# Minibinder design against a Companilactobacillus transcriptional regulator

The target is a transcriptional regulator from Companilactobacillus, possibly a single domain of it.

Target sequence: MRANDFSTSSIFADNEYLKRAMGSKQFDLSMEIIKLERELNLSQKEAAAILNLPLDRFLKYEAGDRRIPEDRFQKVIDELSDLRDDRNGVLS

Starting binder: MKKKEKEEKKLMKELKKIIKKLKKAIKEVSEESLKEIDKFEEEDDDPDEDEIDEIFELALAKIARPIMYLIFDIEDIAEELEKLQ

Predicted starting complex, target first:
């Protein structure tokens, strides 16, 4: 199987609700949040604590919950990006 | 066997394994969501589209991080395969 034969849309083709969730802007933004957590080596509990969010609320950001406005996601991304930049500045 | 062909075969095997895990995770979200929808039918109630979307969002939220790690792994492998061409 070649890489170009794989499509995420084919995995989700039978579930319209998952297609809507995973095709949203919130889902794209949640991917950035998770990438930042990975770069920072943060657990879910640690990230929630840094952001001063209850864990159950933070999990909704990770999921790309469409009930959360996009600007809230961007604020989380900005806060984690600032932490990454501060950590990189300390290490250099 | 040429070095490129061996590495490509290794990457394709890994890709298939990750896709299988992703399909399993998506199936679990769908099954959990259907159980929640069945509760509406027990109450002689029909959920609207927004309620169904919420059920799926909540089920997805429980395993969103593992699912996204699998997606990242697929993207990484696809990038490595592109470099071998």
């Amino acid at each position: 199987m070649r890489a170009n034969d794989f499509s995420t849309s084919s995995i989700f083709a039978d579930n319209e609700y998952l297609k809507r969730a995973m095709g949203s802007k919130q889902f794209d933004l949640s991917m950035e949040i998770i990438k930042l957590e990975r770069e920072l080596n943060l657990s879910q509990k640690e990230a929630a604590a840094i952001l001063n969010l209850p864990l159950d609320r933070f999990l909704k950001y990770e999921a790309g919950d469409r009930r959360i406005p996009e600007d809230r996601f961007q604020k989380v991304i900005d806060e984690l990006s600032d932490l990454r930049d501060d950590r990189n500045g300390v290490l250099s | 066997m040429k070095k490129k062909e061996k590495e490509e075969k290794k990457l394709m095997k890994e890709l298939k394994k990750i896709i299988k895990k992703l399909k399993k995770a998506i199936k679990e979200v769908s099954e959990e969501s259907l159980k929640e929808i069945d509760k509406f039918e027990e109450e002689d109630d029909d959920p609207d589209e927004d309620e169904i979307d919420e059920i799926f969002e909540l089920a997805l939220a429980k395993i969103a991080r593992p699912i996204m790690y699998l997606i990242f792994d697929i993207e990484d492998i696809a990038e490595e395969l592109e470099k071998l061409q």

All structures and changes in binding described here were predicted, not measured.

## Step 1: L22Y/E54Q/Y69D

Predicted affinity fell with L22Y/E54Q/Y69D, and the binder could no longer be placed reliably. In the starting design, Leu22 on the first helix had touched target Ile11. On the second helix, Glu54 had formed a salt bridge with target Arg67, and Tyr69 had rested against target Ile34 and Arg38. Any of these contacts could have suffered, so the starting design was kept.

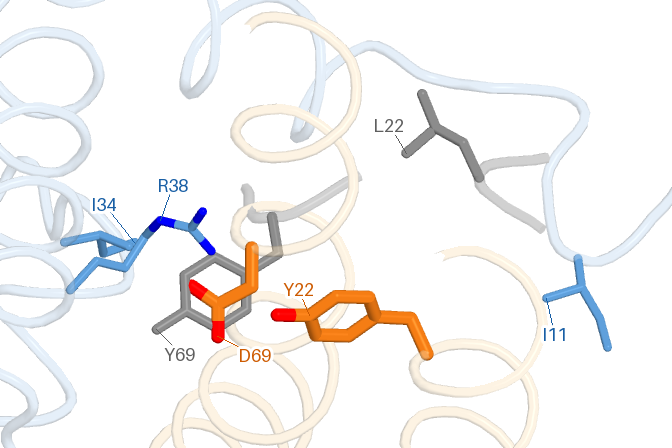
Y69D and L22Y with target Ile11, Ile34 and Arg38, showing old side chains in gray, new ones in orange and target residues in blue. The close-ups each come from a single predicted structure, whose polar contacts are dashed; only those that persist from model to model count as bonds in the text.

## Step 2: F72Y

F72Y lowered predicted affinity sharply and left no dependable model of the complex. Phe72, on the second helix, had lain against target Met31, Ile34 and Lys35. Tyrosine adds only a hydroxyl, which suggests that this largely nonpolar patch had no room or no hydrogen-bond partner for it.

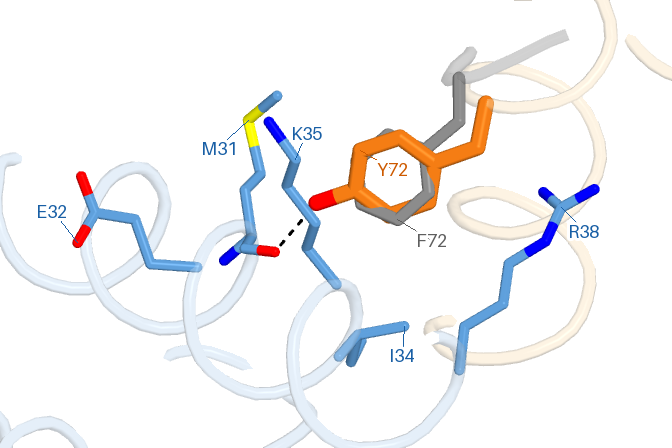
F72Y beside target Met31, Glu32, Ile34, Lys35 and Arg38.

## Step 3: L58D

With L58D, predicted affinity rose, giving a new best design so far. Leu58, on the second helix, had only grazed target Arg67. Aspartate formed a salt bridge with that arginine, while binder Glu54 lost its own. The better-matched charge at position 58 apparently outweighed any repulsion from nearby target Asp65.

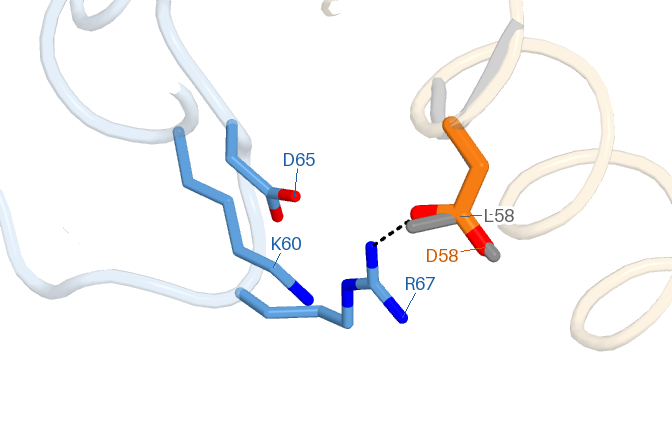
L58D with target Lys60, Asp65 and Arg67.

## Step 4: V29P

Predicted affinity dropped steeply after V29P, and the binding mode became uncertain. Val29 had contacted target Leu18 from within the first helix. Proline cannot donate a backbone hydrogen bond, so it probably distorted the helix as well as altering that contact.

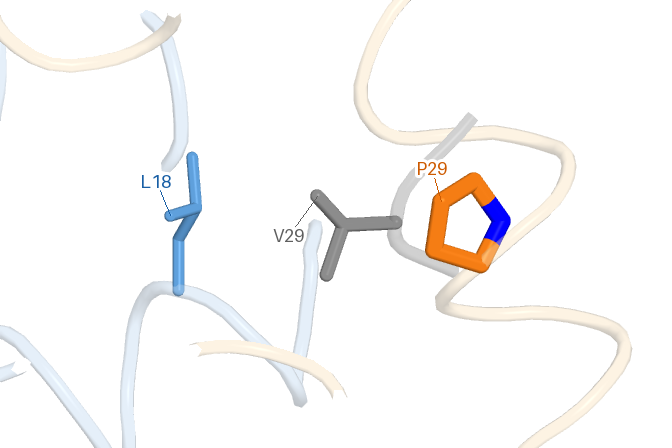
V29P next to target Leu18.

## Step 5: E54N

E54N raised predicted affinity and joined L58D in the best design so far. Glu54 had still touched target Arg67, and asparagine did the same, while binder Arg65 settled against target Glu62. With Asp58 supplying the salt bridge, a second acid one helical turn away may have been unnecessary, though the contacts do not clearly explain the gain.

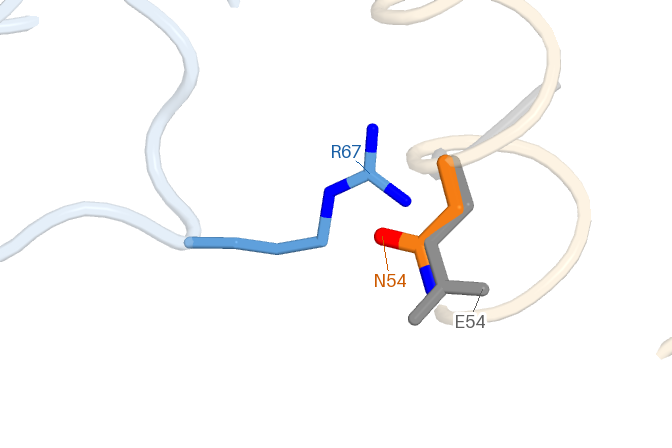
E54N alongside target Arg67.

## Step 6: L22F/L60D/D76L

A large fall in predicted affinity followed L22F/L60D/D76L, with no trustworthy placement of the binder. Leu22 had by then lost steady contact with the target, Asp76 had only brushed target Arg38, and Leu60 had sat loosely by target Ala21, Phe27 and Ala63. A charge facing those nonpolar residues was a plausible cause, but L60D was not tested alone.

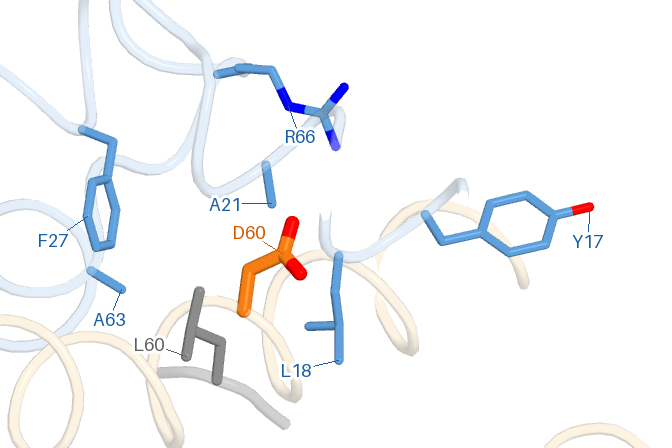
L60D, overlaid on the earlier design's pose, with target Tyr17, Leu18, Ala21, Phe27, Ala63 and Arg66.

## Step 7: R65N

R65N brought predicted affinity down heavily. Arg65, on the second helix, had formed salt bridges with target Glu37 and Glu62, hydrogen-bonded to the backbone of target Leu42, and touched target Ser43 and Gln44. Asparagine reached only Glu62, to which it hydrogen-bonded. In this design, the shorter, neutral side chain seemed unable to replace the arginine's network.

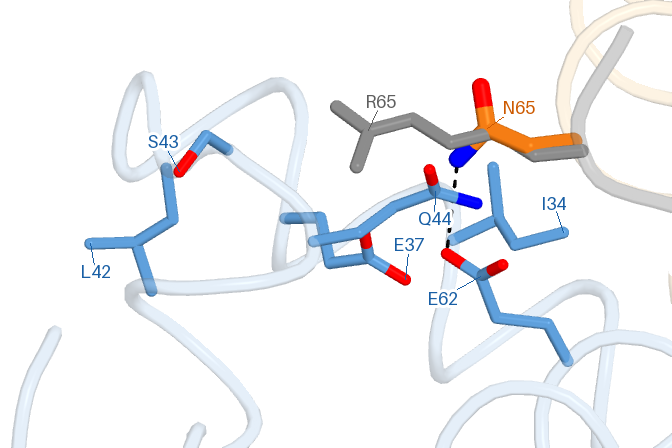
R65N among target Ile34, Glu37, Leu42, Ser43, Gln44 and Glu62.

## Step 8: E49I/I52E/M68A

Predicted affinity was much lower for E49I/I52E/M68A, all on the second helix. Position 49 lost its salt bridge to target Arg20, and position 52 lost contact with target Tyr17. Met68 had spanned target Phe27, Ser30, Met31 and Ile34, whereas alanine reached only the last two. Both the lost charge pair and the thinner packing may have contributed.

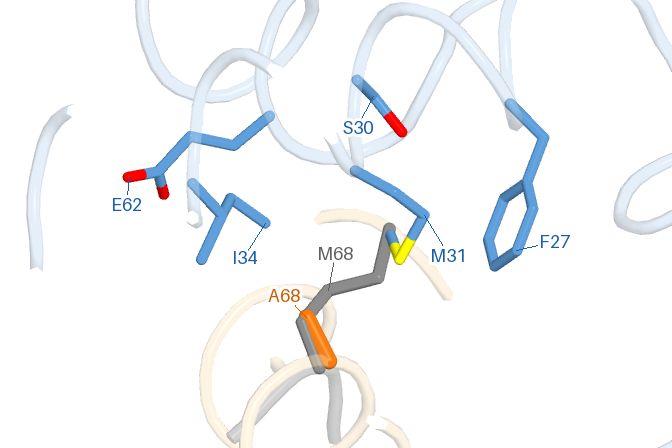
M68A with target Phe27, Ser30, Met31, Ile34 and Glu62.

## Step 9: K23Y/Y69D/I71H

K23Y/Y69D/I71H caused a steep decline in predicted affinity. Tyr23, on the first helix, lost the contact lysine had made with target Ile11. On the second helix, His71 leaned on target Met31, which isoleucine had only skimmed, and Asp69 traded packing on target Ile34 and Arg38 for a salt bridge to Arg38. Binder Phe56 also left target Leu18. The new charge pair apparently could not offset the other changes.

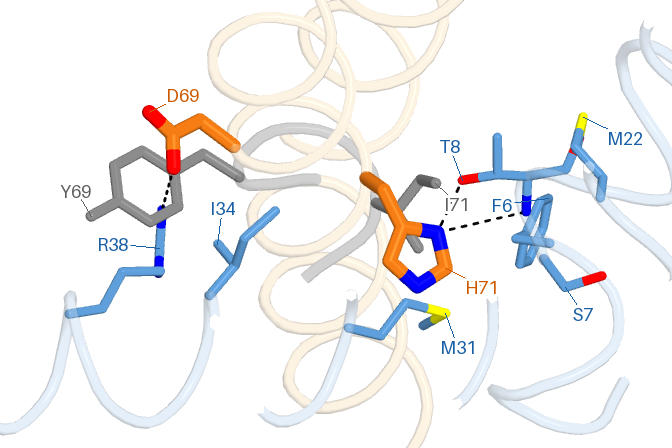
I71H and Y69D with target Phe6, Ser7, Thr8, Met22, Met31, Ile34 and Arg38.

## Step 10: D53E

After D53E, predicted affinity fell. Asp53, on the second helix, had formed salt bridges with both target Arg20 and Arg66. Glutamate kept Arg20 and touched target Tyr17, but lost Arg66. Since the charge was unchanged, the shorter acid probably fitted better between the two arginines.

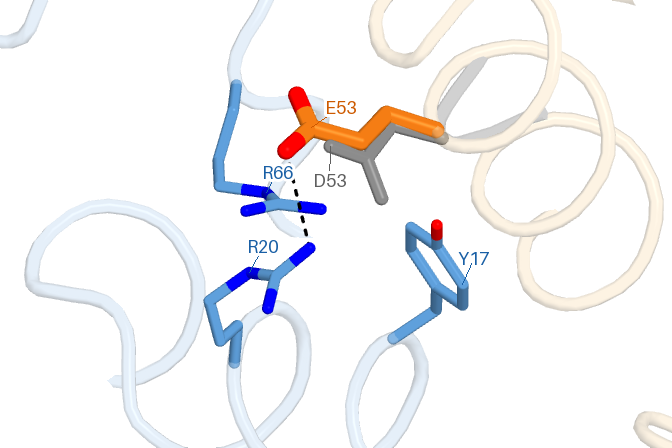
D53E near target Tyr17, Arg20 and Arg66.

## Step 11: I71A

I71A reduced predicted affinity greatly. Ile71 had made only glancing contact with target Met22 and Met31, and alanine made no steady contact. Packing shifted elsewhere, with binder Ile26 moving from target Met22 to Leu18 and binder Phe56 leaving target Asn15. The small local loss did not explain so large a fall, which may have reflected how this particular design sat on the target.

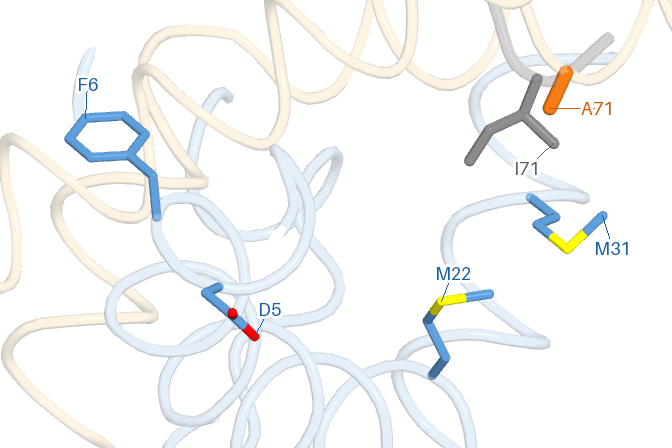
I71A with target Asp5, Phe6, Met22 and Met31.

## Step 12: I19L/R65M/D73E

For I19L/R65M/D73E, predicted affinity plunged and the complex could not be modelled with confidence. Neither Ile19 on the first helix nor Asp73 on the second had been in steady contact with the target. Suspicion therefore fell on methionine, which could not reproduce the salt bridges from Arg65 to target Glu37 and Glu62, although this step did not isolate it.

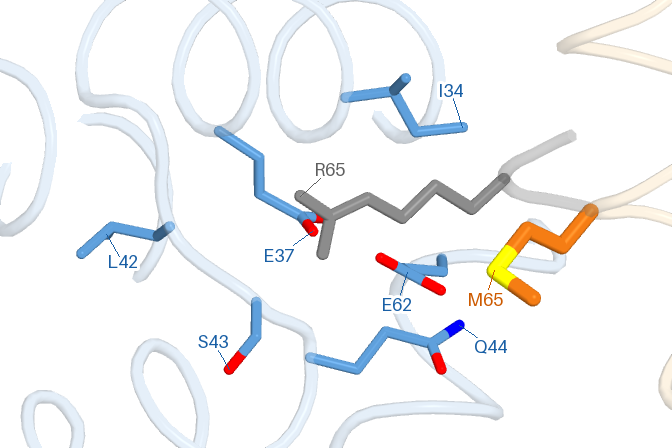
R65M amid target Ile34, Glu37, Leu42, Ser43, Gln44 and Glu62.

## Step 13: E49I/E57I/Y69N

E49I/E57I/Y69N sent predicted affinity far down. Ile49 touched target Arg20 without the former salt bridge. Ile57, further along the second helix, stayed against target Asp65, removing a like-charge pairing but also a salt bridge to target Arg66. Asn69 hydrogen-bonded to target Arg38 but no longer covered target Ile34. The three effects could not be separated.

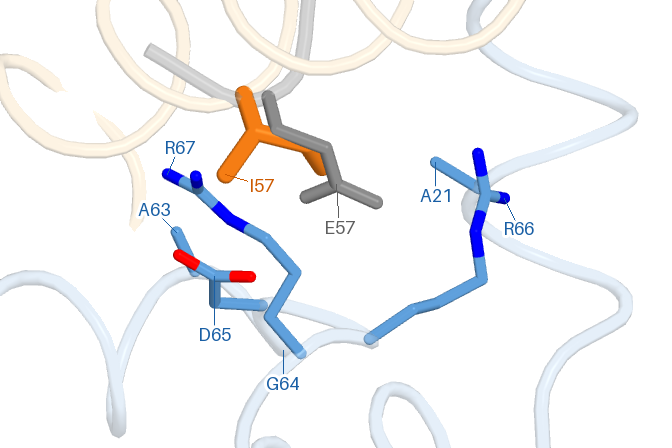
E57I with target Ala21, Ala63, Gly64, Asp65, Arg66 and Arg67.

## Step 14: I19W/Y69Q/F72N

Predicted affinity declined with I19W/Y69Q/F72N. Trp19 reached target Phe6, Ser7 and Ile11, where isoleucine had made no steady contact. However, Gln69 retained only target Ile34, and Asn72 only target Lys35. The added packing on the first helix seemingly did not make up for losing two aromatic rings from the second.

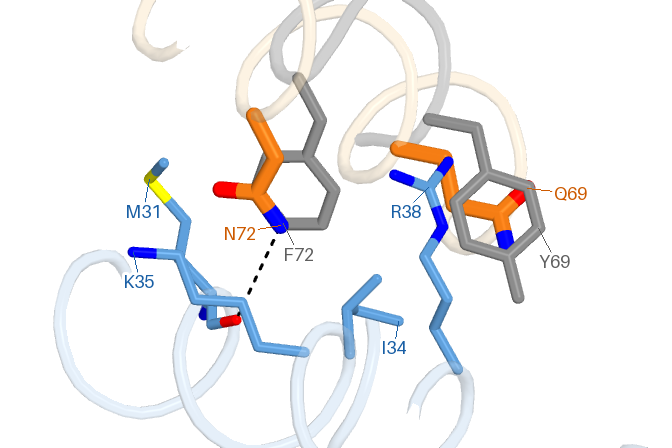
F72N and Y69Q facing target Met31, Ile34, Lys35 and Arg38.

## Step 15: I19L/E57N/Y69L

I19L/E57N/Y69L produced a large drop in predicted affinity. Leu19, like isoleucine, stayed clear of the target. Asn57 remained by target Asp65 but lost the salt bridge to target Arg66, and Leu69 touched target Arg38 but not Ile34. Binder Arg65 also lost its hydrogen bond to the backbone of target Leu42, so several small losses may have added up.

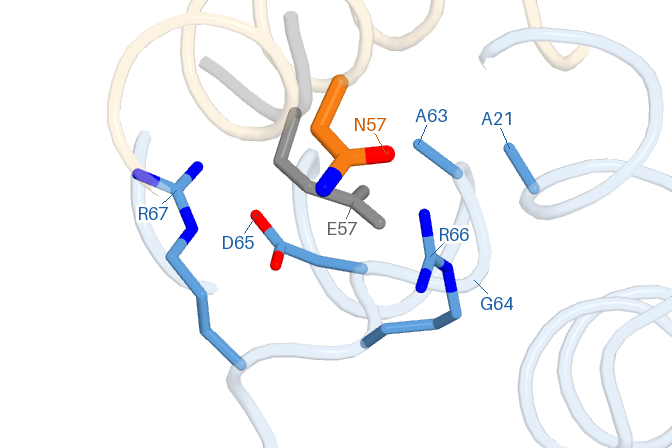
E57N with target Ala21, Ala63, Gly64, Asp65, Arg66 and Arg67.

## Step 16: S33T/E57I/L60Y

Predicted affinity rose with S33T/E57I/L60Y, and all three mutations entered the best design so far. Thr33, on the first helix, gained a contact with target Tyr17 that serine had lacked. Tyr60 rested on target Phe27 and Ala63, probably filling space that leucine had occupied loosely. Ile57 again removed the charge beside target Asp65, at the cost of the salt bridge to target Arg66.

Elsewhere, binder Ile71 now met target Phe12, and binder Arg65 lost its salt bridge to target Glu62. No single mutation could be credited, particularly as E57I had also been part of the fall in step 13.

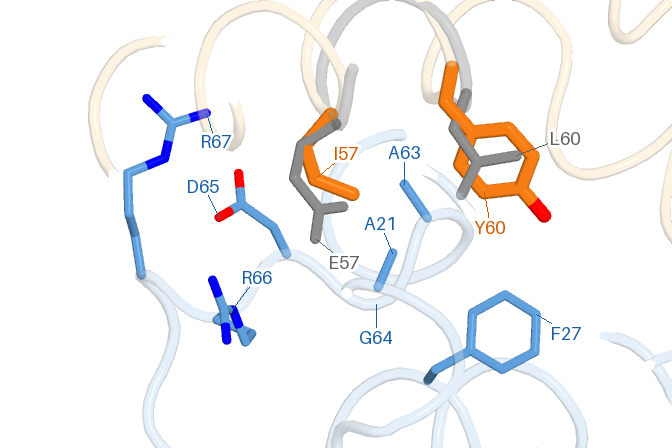
E57I and L60Y with target Ala21, Phe27, Ala63, Gly64, Asp65, Arg66 and Arg67.

## Step 17: A59V/R65D/I71A

A59V/R65D/I71A left predicted affinity about level and was not carried forward. Position 59 stayed off the target, and Ala71 kept isoleucine's contacts with target Thr8 and Phe12. Asp65 lost the salt bridge to target Glu37 and the hydrogen bond to target Leu42, and placed a negative charge near target Glu37 and Glu62. New first-helix contacts with target Ile11 and Tyr17 may have compensated, but the contacts did not really explain this tolerance.

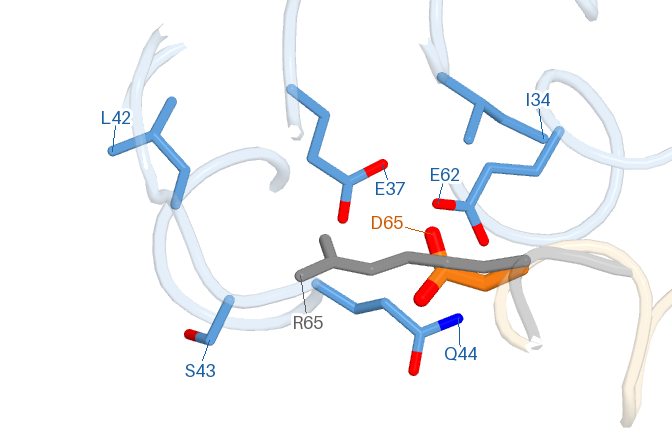
R65D among target Ile34, Glu37, Leu42, Ser43, Gln44 and Glu62.

## Step 18: R65M

R65M alone cut predicted affinity severely, leaving the binder's position unresolved. Methionine could supply neither the salt bridge to target Glu37 nor arginine's hydrogen bond to the backbone of target Leu42. This polar site appeared to suit a nonpolar side chain poorly. Lost positive charge was unlikely to be the whole reason, since aspartate had been tolerated alongside other mutations.

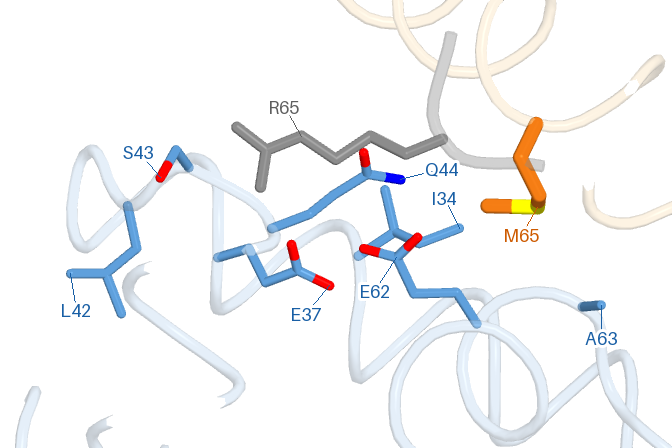
R65M with target Ile34, Glu37, Leu42, Ser43, Gln44, Glu62 and Ala63.

## Step 19: I52E/I71A/E75D

I52E/I71A/E75D increased predicted affinity and was kept. Glu52 replaced isoleucine's packing on target Tyr17 with a hydrogen bond. Ala71 still touched target Thr8 and Phe12, while Asp75, like glutamate, only brushed Thr8. Binder Lys23, Tyr60 and Ile67 gained contacts with target Ile11, Leu18 and Phe12, respectively, perhaps reflecting a closer fit.

I52E and I71A had accompanied large predicted losses in steps 8 and 11, so their effects probably depended on the surrounding sequence. Position 71, for instance, now faced different target residues.

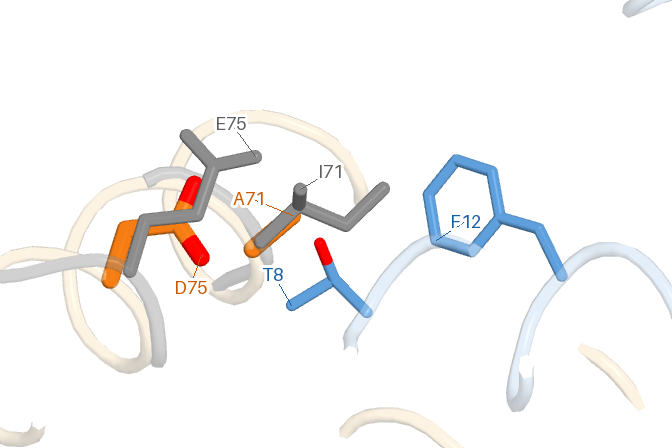
I71A and E75D beside target Thr8 and Phe12.

## The resulting design

Step 19 gave the best design overall, carrying S33T/I52E/E54N/E57I/L58D/L60Y/I71A/E75D. Its interface was modelled confidently, and its predicted affinity was far above that of the starting binder.

Final binder: MKKKEKEEKKLMKELKKIIKKLKKAIKEVSEETLKEIDKFEEEDDDPDEDEEDNIFIDAYAKIARPIMYLAFDIDDIAEELEKLQ

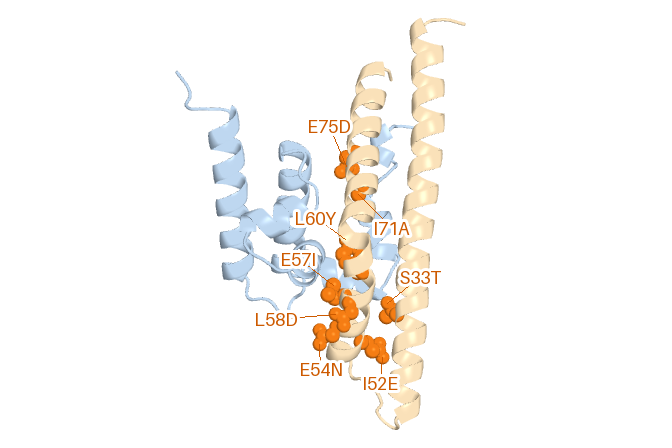
The whole final complex, with the target in pale blue, the binder in pale orange and side chains that differ from the start as orange spheres.

## What this target wants from a binder

The predictions favored a broad nonpolar face. Binder Ile19, Leu22, Ile26, Phe56 and Ile67 together covered target Phe6, Ile11, Phe12, Tyr17 and Leu18, while Met68, Tyr69 and Phe72 gathered around target Ile34. Phenylalanine was preferred to tyrosine at position 72, and every variant replacing Tyr69 lost predicted affinity, though always with other mutations present. Tyr60, Thr33 and Ile57 were favored as a set, and alanine at 71 was accommodated only in designs containing that set.

Around this face, the models favored well-placed charges: binder Glu49 and the short Asp53 for target Arg20, with Asp53 also reaching Arg66, and binder Asp58 for target Arg67, with neutral Asn54 beside it. Arginine was the best-supported choice at binder position 65, facing target Glu37 and the Leu42 backbone, although aspartate was tolerated in one combination.

The predictions argued against proline at position 29, glutamate at 53, asparagine or methionine at 65, and a hydroxyl on the ring at 72. Less directly, they discouraged a charge at 60 and trading the large nonpolar side chains at 68, 69 and 72 for smaller or polar ones.